# A nanobody against bacterial holo-[acyl-carrier-protein] synthase

The starting design was a 122-residue nanobody modelled against a largely helical, arginine-rich face of bacterial holo-[acyl-carrier-protein] synthase. All structures and binding outcomes here were computed predictions, and none was measured.

Target: MIIGIGSDLIDIRRIEKTLARHGSRFTERVFTERERAKAESRKRQADTYAKRFAAKEACSKALGTGLSHGVFWRDMEVINLPSGKPTMSLTNGAEVRLQSMMPEGMKAVVHLSITDEYPMAQAFVIIEAVPA

Starting nanobody: QVQLVESGGGSVQPGESLRLSCQASGRSISNDDMAWYRQAPGKQRELVARILPDLSIKYGDSAWGRFTISRDNTRNTVYLQMTSLNVEDTAVYYCNGAGFSGSDYLDIKDYWGRGTQVTVSS

Modelled complex:
Amino acid sequence: MIIGIGSDLIDIRRIEKTLARHGSRFTERVFTERERAKAESRKRQADTYAKRFAAKEACSKALGTGLSHGVFWRDMEVINLPSGKPTMSLTNGAEVRLQSMMPEGMKAVVHLSITDEYPMAQAFVIIEAVPA
Amino acid sequence: QVQLVESGGGSVQPGESLRLSCQASGRSISNDDMAWYRQAPGKQRELVARILPDLSIKYGDSAWGRFTISRDNTRNTVYLQMTSLNVEDTAVYYCNGAGFSGSDYLDIKDYWGRGTQVTVSS
């Protein structure tokens, strides 16, 4: 059953400006070391950062907290499965919140979809409860 | 309206320890990046340590595992424990906070304390 849903749309050019102005101050605050390594390996680093920023915003909305109640940016990590499919890995306060949403006898499945068409990036997150 | 007041600076001999405190007022630091910077005479201000709201820490090169940053959000205070001090650690130490301005999380606004002098000499 669907427990949460969130989406976010961001102009990549705003991420470009933020990166130019704040650099590692911004990227270290919002992204994990693994996420930064991934983005910095790409020719269009801002595109990757923007997509992952949107994913975290979408996830925070799906959790129903935004970036509050112990839910921090780096606790919602975008990772890739071996297939290359993106998903979210939640830790610390984000994981605590996720588990608190689950009905008894159920486990969480987080679905992530990301797309971009320059200058826009979009992410969509569904939190599903499935039988444990 | 946000104020940061540093304390705990002073003169010490090489090898000794100091603990710096930074008291914030006018806003809660719980969602802000907090940091210590230092500036030695004739040098650029440099990062000593930064601690994020999620308690992740970045140390500057000069800290070399000798310094520990911590925060107490309930007291609205940040600390820097300095050990094994040497003459090269002589500087003004500044407390820094950085919060997002606005709700879009894309702009970082810094706020600074006045600094506290640390002097290491024999």

Numbering is sequential along each chain rather than by an antibody scheme. The nanobody's CDR1 met target R29, and CDR2 reached target E28, R29 and F72. CDR3 laid L106 and I108 against a patch including target F26 and F53, while its aspartates paired with target R14, R21 and R25. Each mutant was compared with the parent sequence, the best design up to that point.

## R to M at position 50, K to N at 58, A to L at 98

For these changes, predicted binding was lower, and the parent sequence stayed. In CDR2, R50 and K58 had both formed salt bridges with target E28, which neutral M50 and N58 could not replace. In CDR3, L98 packed against target R25, but that position's backbone hydrogen bond to R29 disappeared. Lost charge pairing may have outweighed the new packing.

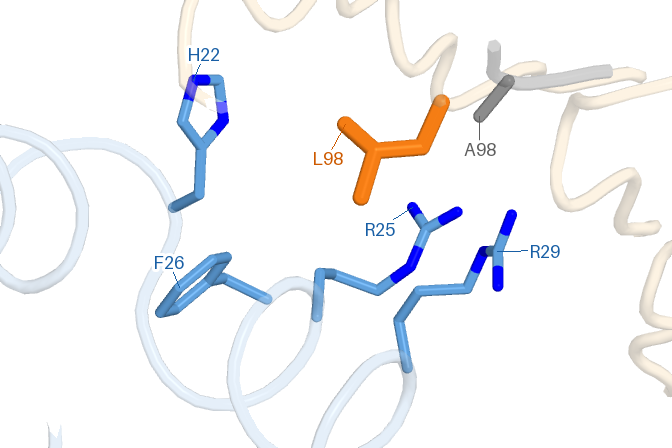
A to L at position 98 near target H22, R25, F26 and R29, with the old side chain gray, the new one orange and target residues blue. These views use one predicted model apiece and draw its polar contacts as dashes; the text follows the consensus of the predictions, so the two can differ.

## D to Q at position 54

Predicted binding under this change was impaired, so it was dropped. D54 in CDR2 had rested on target F72, near the like charge of D75. Glutamine removed that apparent repulsion and hydrogen-bonded to target R74, but gave up F72, which may have mattered more.

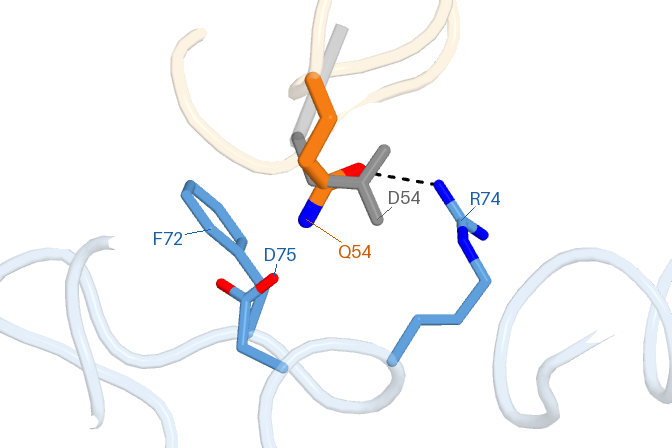
D to Q at position 54 beside target F72, R74 and D75.

## L to F at position 52, Y to R at 105

Applied to the parent sequence, this pair was predicted to favor binding and was carried forward. The larger F52 extended CDR2's packing from target R29 to E28 as well. In CDR3, Y105 had lain against target F53, E57, L67 and W73; arginine kept W73 and formed a salt bridge with E57. Either gain could have been responsible.

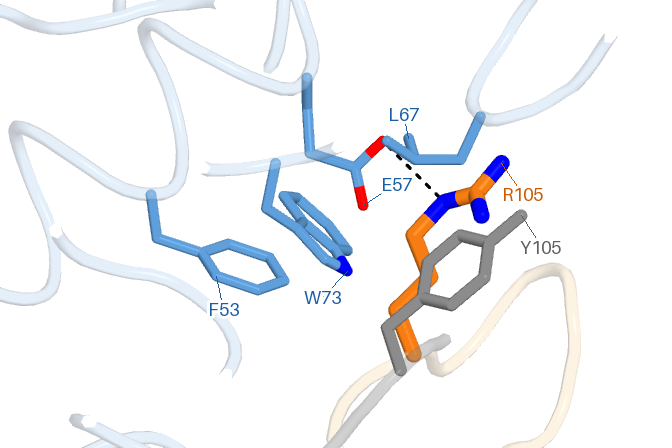
Y to R at position 105 among target F53, E57, L67 and W73.

## N to F at position 31, P to L at 53

With these changes, modelled binding was lower, and neither was kept. N31 in CDR1 had only grazed target R29 and F72, and phenylalanine found no lasting partner. In CDR2, leucine packed on target F72 just as proline had. The contacts did not explain the decline.

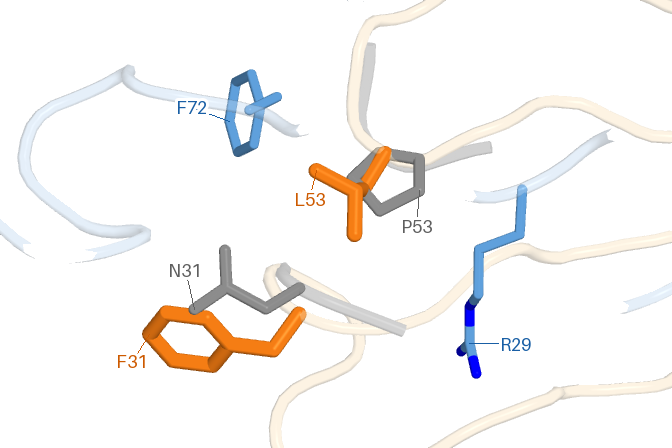
N to F at position 31 and P to L at 53 near target R29 and F72.

## D to F at position 33, F to E at 52, I to K at 108

Predicted binding under this combination was severely impaired, and the mutant, which could not be placed reliably, was discarded. It removed CDR1's salt bridge from D33 to target R29. It also put glutamate where F52 had touched target E28, and lysine where I108 had touched target H22 and R25. Like-charge repulsion was plausible at both sites.

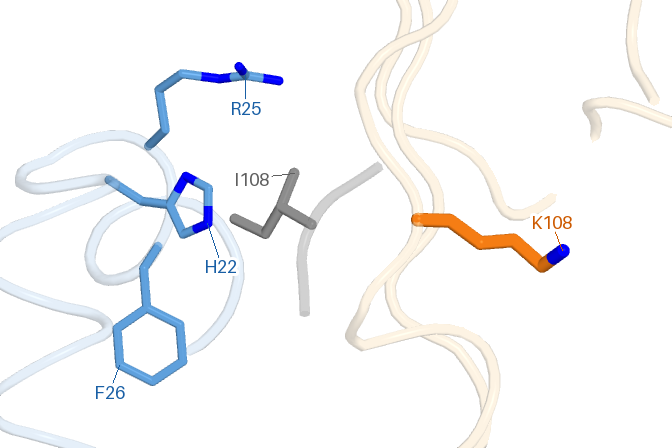
I to K at position 108 near target H22, R25 and F26, with the mutant laid onto the parent's pose.

## F to Y at position 100, L to F at 106

These CDR3 changes were predicted to be binding-neutral, and the parent sequence stood. Y100 kept the packing on target R29 and added a hydrogen bond to it. F106 retained leucine's packing partners and reached target I10, but lost the backbone hydrogen bond to T18. The patch apparently accepted a larger hydrophobic residue.

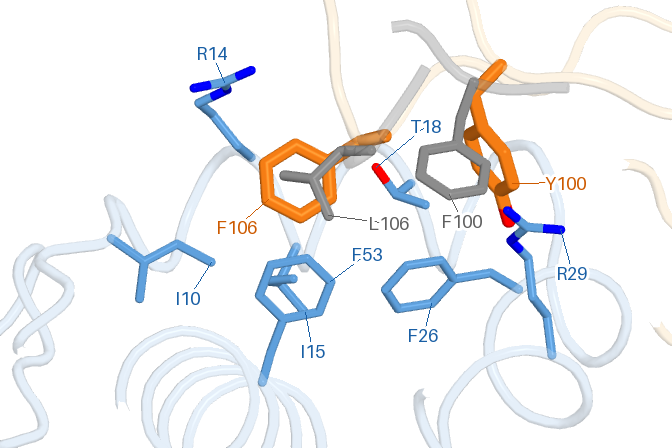
F to Y at position 100 and L to F at 106 among target I10, R14, T18, F26, R29 and F53.

## P to Y at position 53, D to N at 110

For this pair, computed binding was lower, and it was set aside. Y53 kept target F72, added packing on R29 and hydrogen-bonded to the W73 backbone. In CDR3, however, position 110 traded a salt bridge with target R25 for a hydrogen bond, and the binder's I108 slipped off R25. Weaker engagement of that arginine may have outweighed tyrosine's gains.

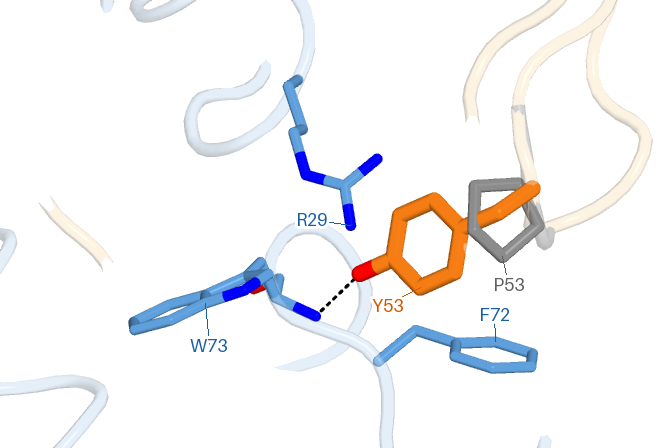
P to Y at position 53 beside target R29, F72 and W73.

## S to G at position 103

Predicted binding under this change was preserved, and the parent sequence was retained. Neither residue at this CDR3 position made a lasting target contact, so removing the side chain apparently cost nothing.

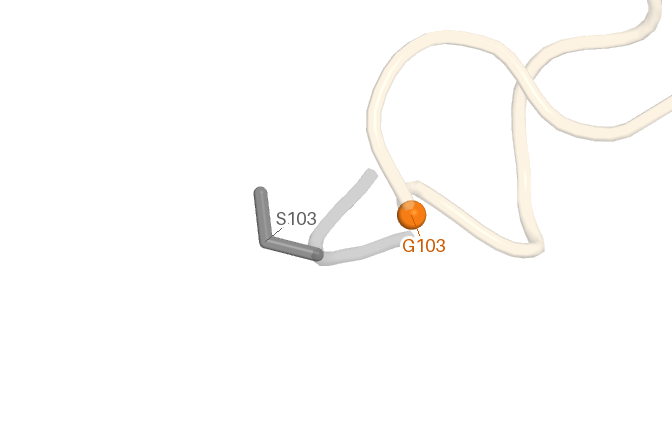
S to G at position 103, with the parent laid onto the mutant's pose and no target residue close enough to draw.

## F to G at position 100, D to L at 104, D to Q at 110

Together, these CDR3 changes were modelled as binding-neutral and were not adopted. G100 gave up most contact with target R29, and Q110 replaced the salt bridge to R25 with a hydrogen bond. L104 exchanged a salt bridge with target R14 for packing on I10 and R14, perhaps offsetting those losses.

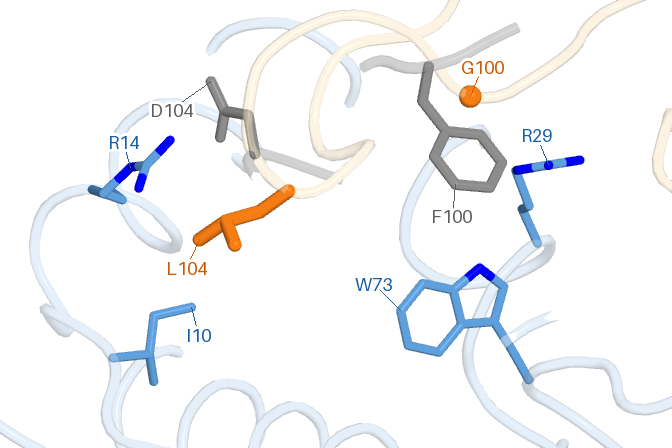
F to G at position 100 and D to L at 104 near target I10, R14, R29 and W73.

## D to G at position 32, D to I at 33, D to F at 104

For this mutant, predicted binding was far lower, with no dependable pose, and it was rejected. D32 had lacked a steady partner, whereas D33 and D104 had paired with target R29 and R14. Since the preceding mutant had tolerated losing D104, suspicion fell on D33, replaced in both mutants so far that had lost their pose. Its role was not isolated.

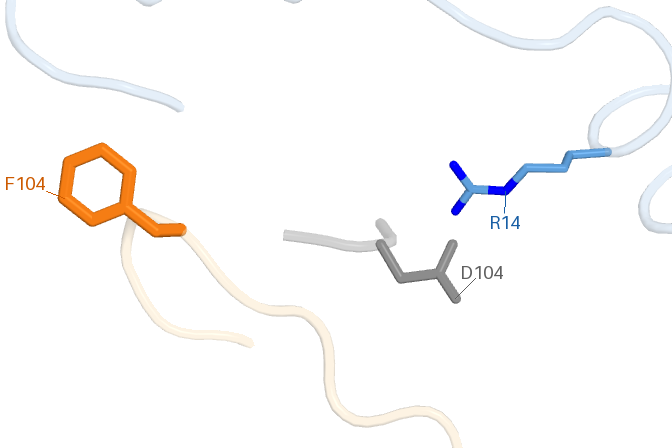
D to F at position 104 beside target R14, with the mutant laid onto the parent's pose.

## G to E at position 99, S to G at 103, D to G at 104

Predicted binding under these CDR3 changes was improved, and the mutant became the parent sequence. E99 made no steady contact, and G103 only brushed target E57. G104 replaced the salt bridge to target R14 with a backbone hydrogen bond, while the binder's F100 took over packing on target F26 from L106. Adjacent glycines may have let the loop settle differently, although G103 alone had been neutral.

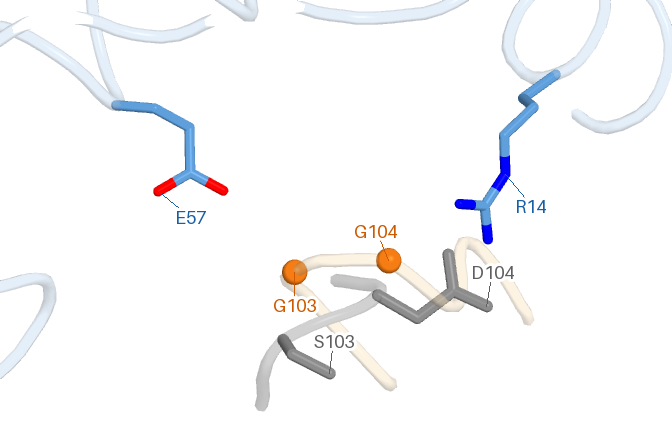
S to G at position 103 and D to G at 104 near target R14 and E57.

## D to N at position 110

Applied alone, this change was predicted to disfavor binding, so aspartate stayed. The salt bridge to target R25 again became a hydrogen bond, and the binder's G104 lost its bond to target R14. Because asparagine nearly matches aspartate in shape, the charge probably mattered, though other changes had apparently compensated for it in the Q110 mutant.

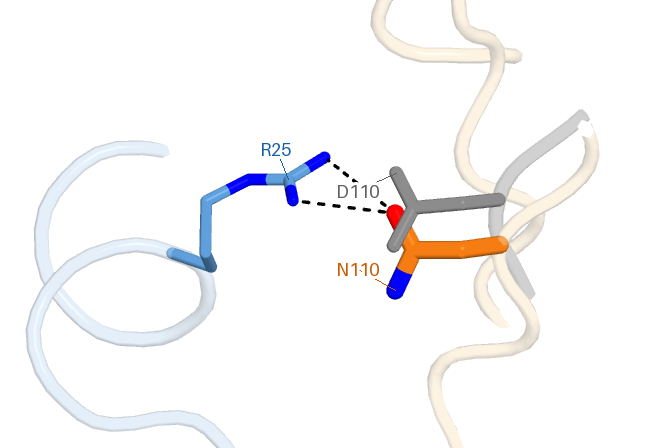
D to N at position 110 beside target R25.

## R to Y at position 50, L to S at 106

For this pair, expected binding was far lower, and it was not kept. Y50 scarcely reached target R25, on which arginine had packed. S106 hydrogen-bonded to target T18 and still touched F53, but lost R14 and I15. A small polar residue probably left this greasy patch underfilled, although position 50 may have contributed.

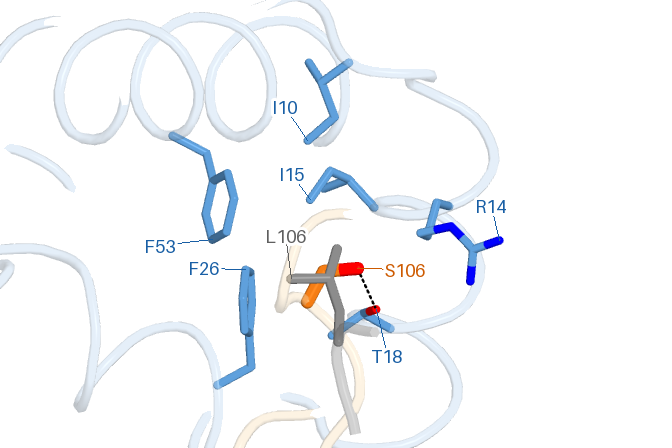
L to S at position 106 among target R14, I15, T18, F26 and F53.

## S to G at position 56

Predicted binding under this CDR2 change was improved, and it was carried forward. Glycine gave up serine's hydrogen bond to target R74. Elsewhere, the binder's L106 regained target F26 while G104 lost its bond to R14. These contacts offered no clear explanation, though added backbone freedom may have helped.

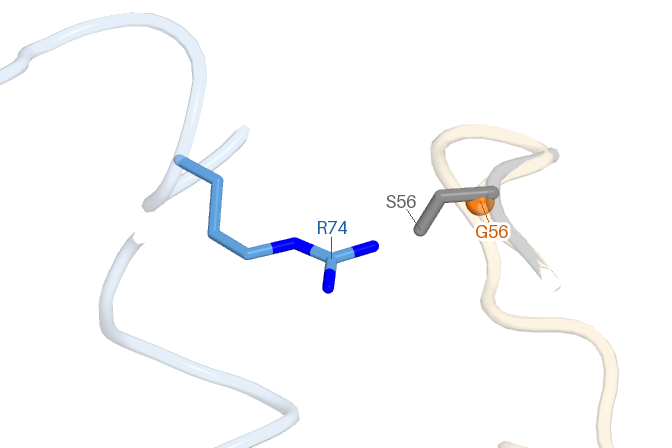
S to G at position 56 beside target R74.

## F to K at position 100, I to A at 108

These CDR3 changes were predicted to disfavor binding strongly, leaving no trustworthy pose, and were discarded. F100 had packed on target F26 and R29, and I108 on H22 and R25. Glycine had been tolerated at position 100, so the likelier causes were a positive charge beside target R29, the shortened side chain at 108, or both.

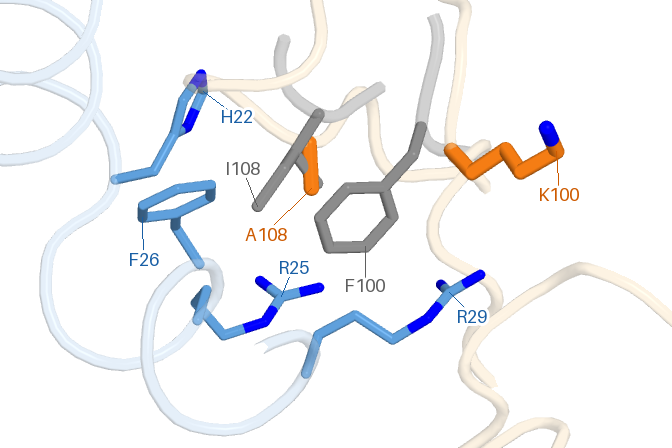
F to K at position 100 and I to A at 108 near target H22, R25, F26 and R29, with the mutant laid onto the parent's pose.

## The final design

The best design carried F52, G56, E99, G103, G104 and R105. Its interface was confidently modelled, and its predicted binding was far better than the starting design's.

Final nanobody: QVQLVESGGGSVQPGESLRLSCQASGRSISNDDMAWYRQAPGKQRELVARIFPDLGIKYGDSAWGRFTISRDNTRNTVYLQMTSLNVEDTAVYYCNGAEFSGGGRLDIKDYWGRGTQVTVSS

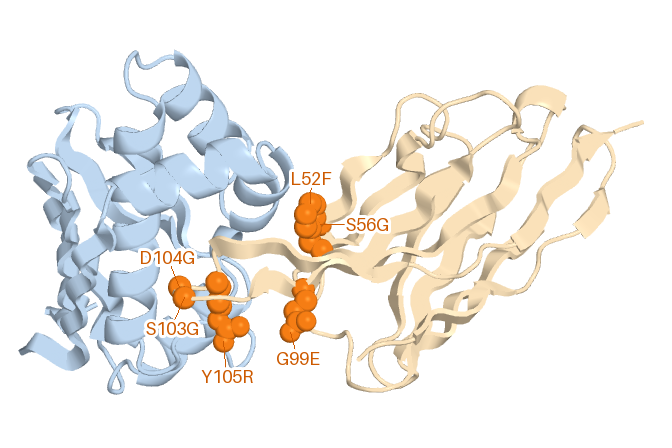
The whole final complex, with the target pale blue, the binder pale orange and side chains that differ from the start as orange spheres.

## What the target wants from a binder

The predictions favored a hydrophobic center ringed by complementary charges. Binder position 106 suited leucine or phenylalanine against target I15, F26 and F53, with I108 alongside on H22 and R25, and F52 over E28 and R29. Around them, binder D33, D54, D107 and D110 paired with target R29, R74, R21 and R25 respectively, and K58 with target E28. Only for D54 and D110 did single changes support the aspartate's value. Glycine suited binder position 56 and, in combination, 103 and 104. R105 arrived in a favorable pair, but its salt bridge was not among the final contacts.

The predictions argued against shrinking the hydrophobic residues at binder positions 106 and 108, removing the aspartates at 33, 54 and 110, or placing lysine beside the target's arginines, although much of that evidence came from combined changes. An extra hydrogen bond or a bulkier side chain was no assurance of better predicted binding.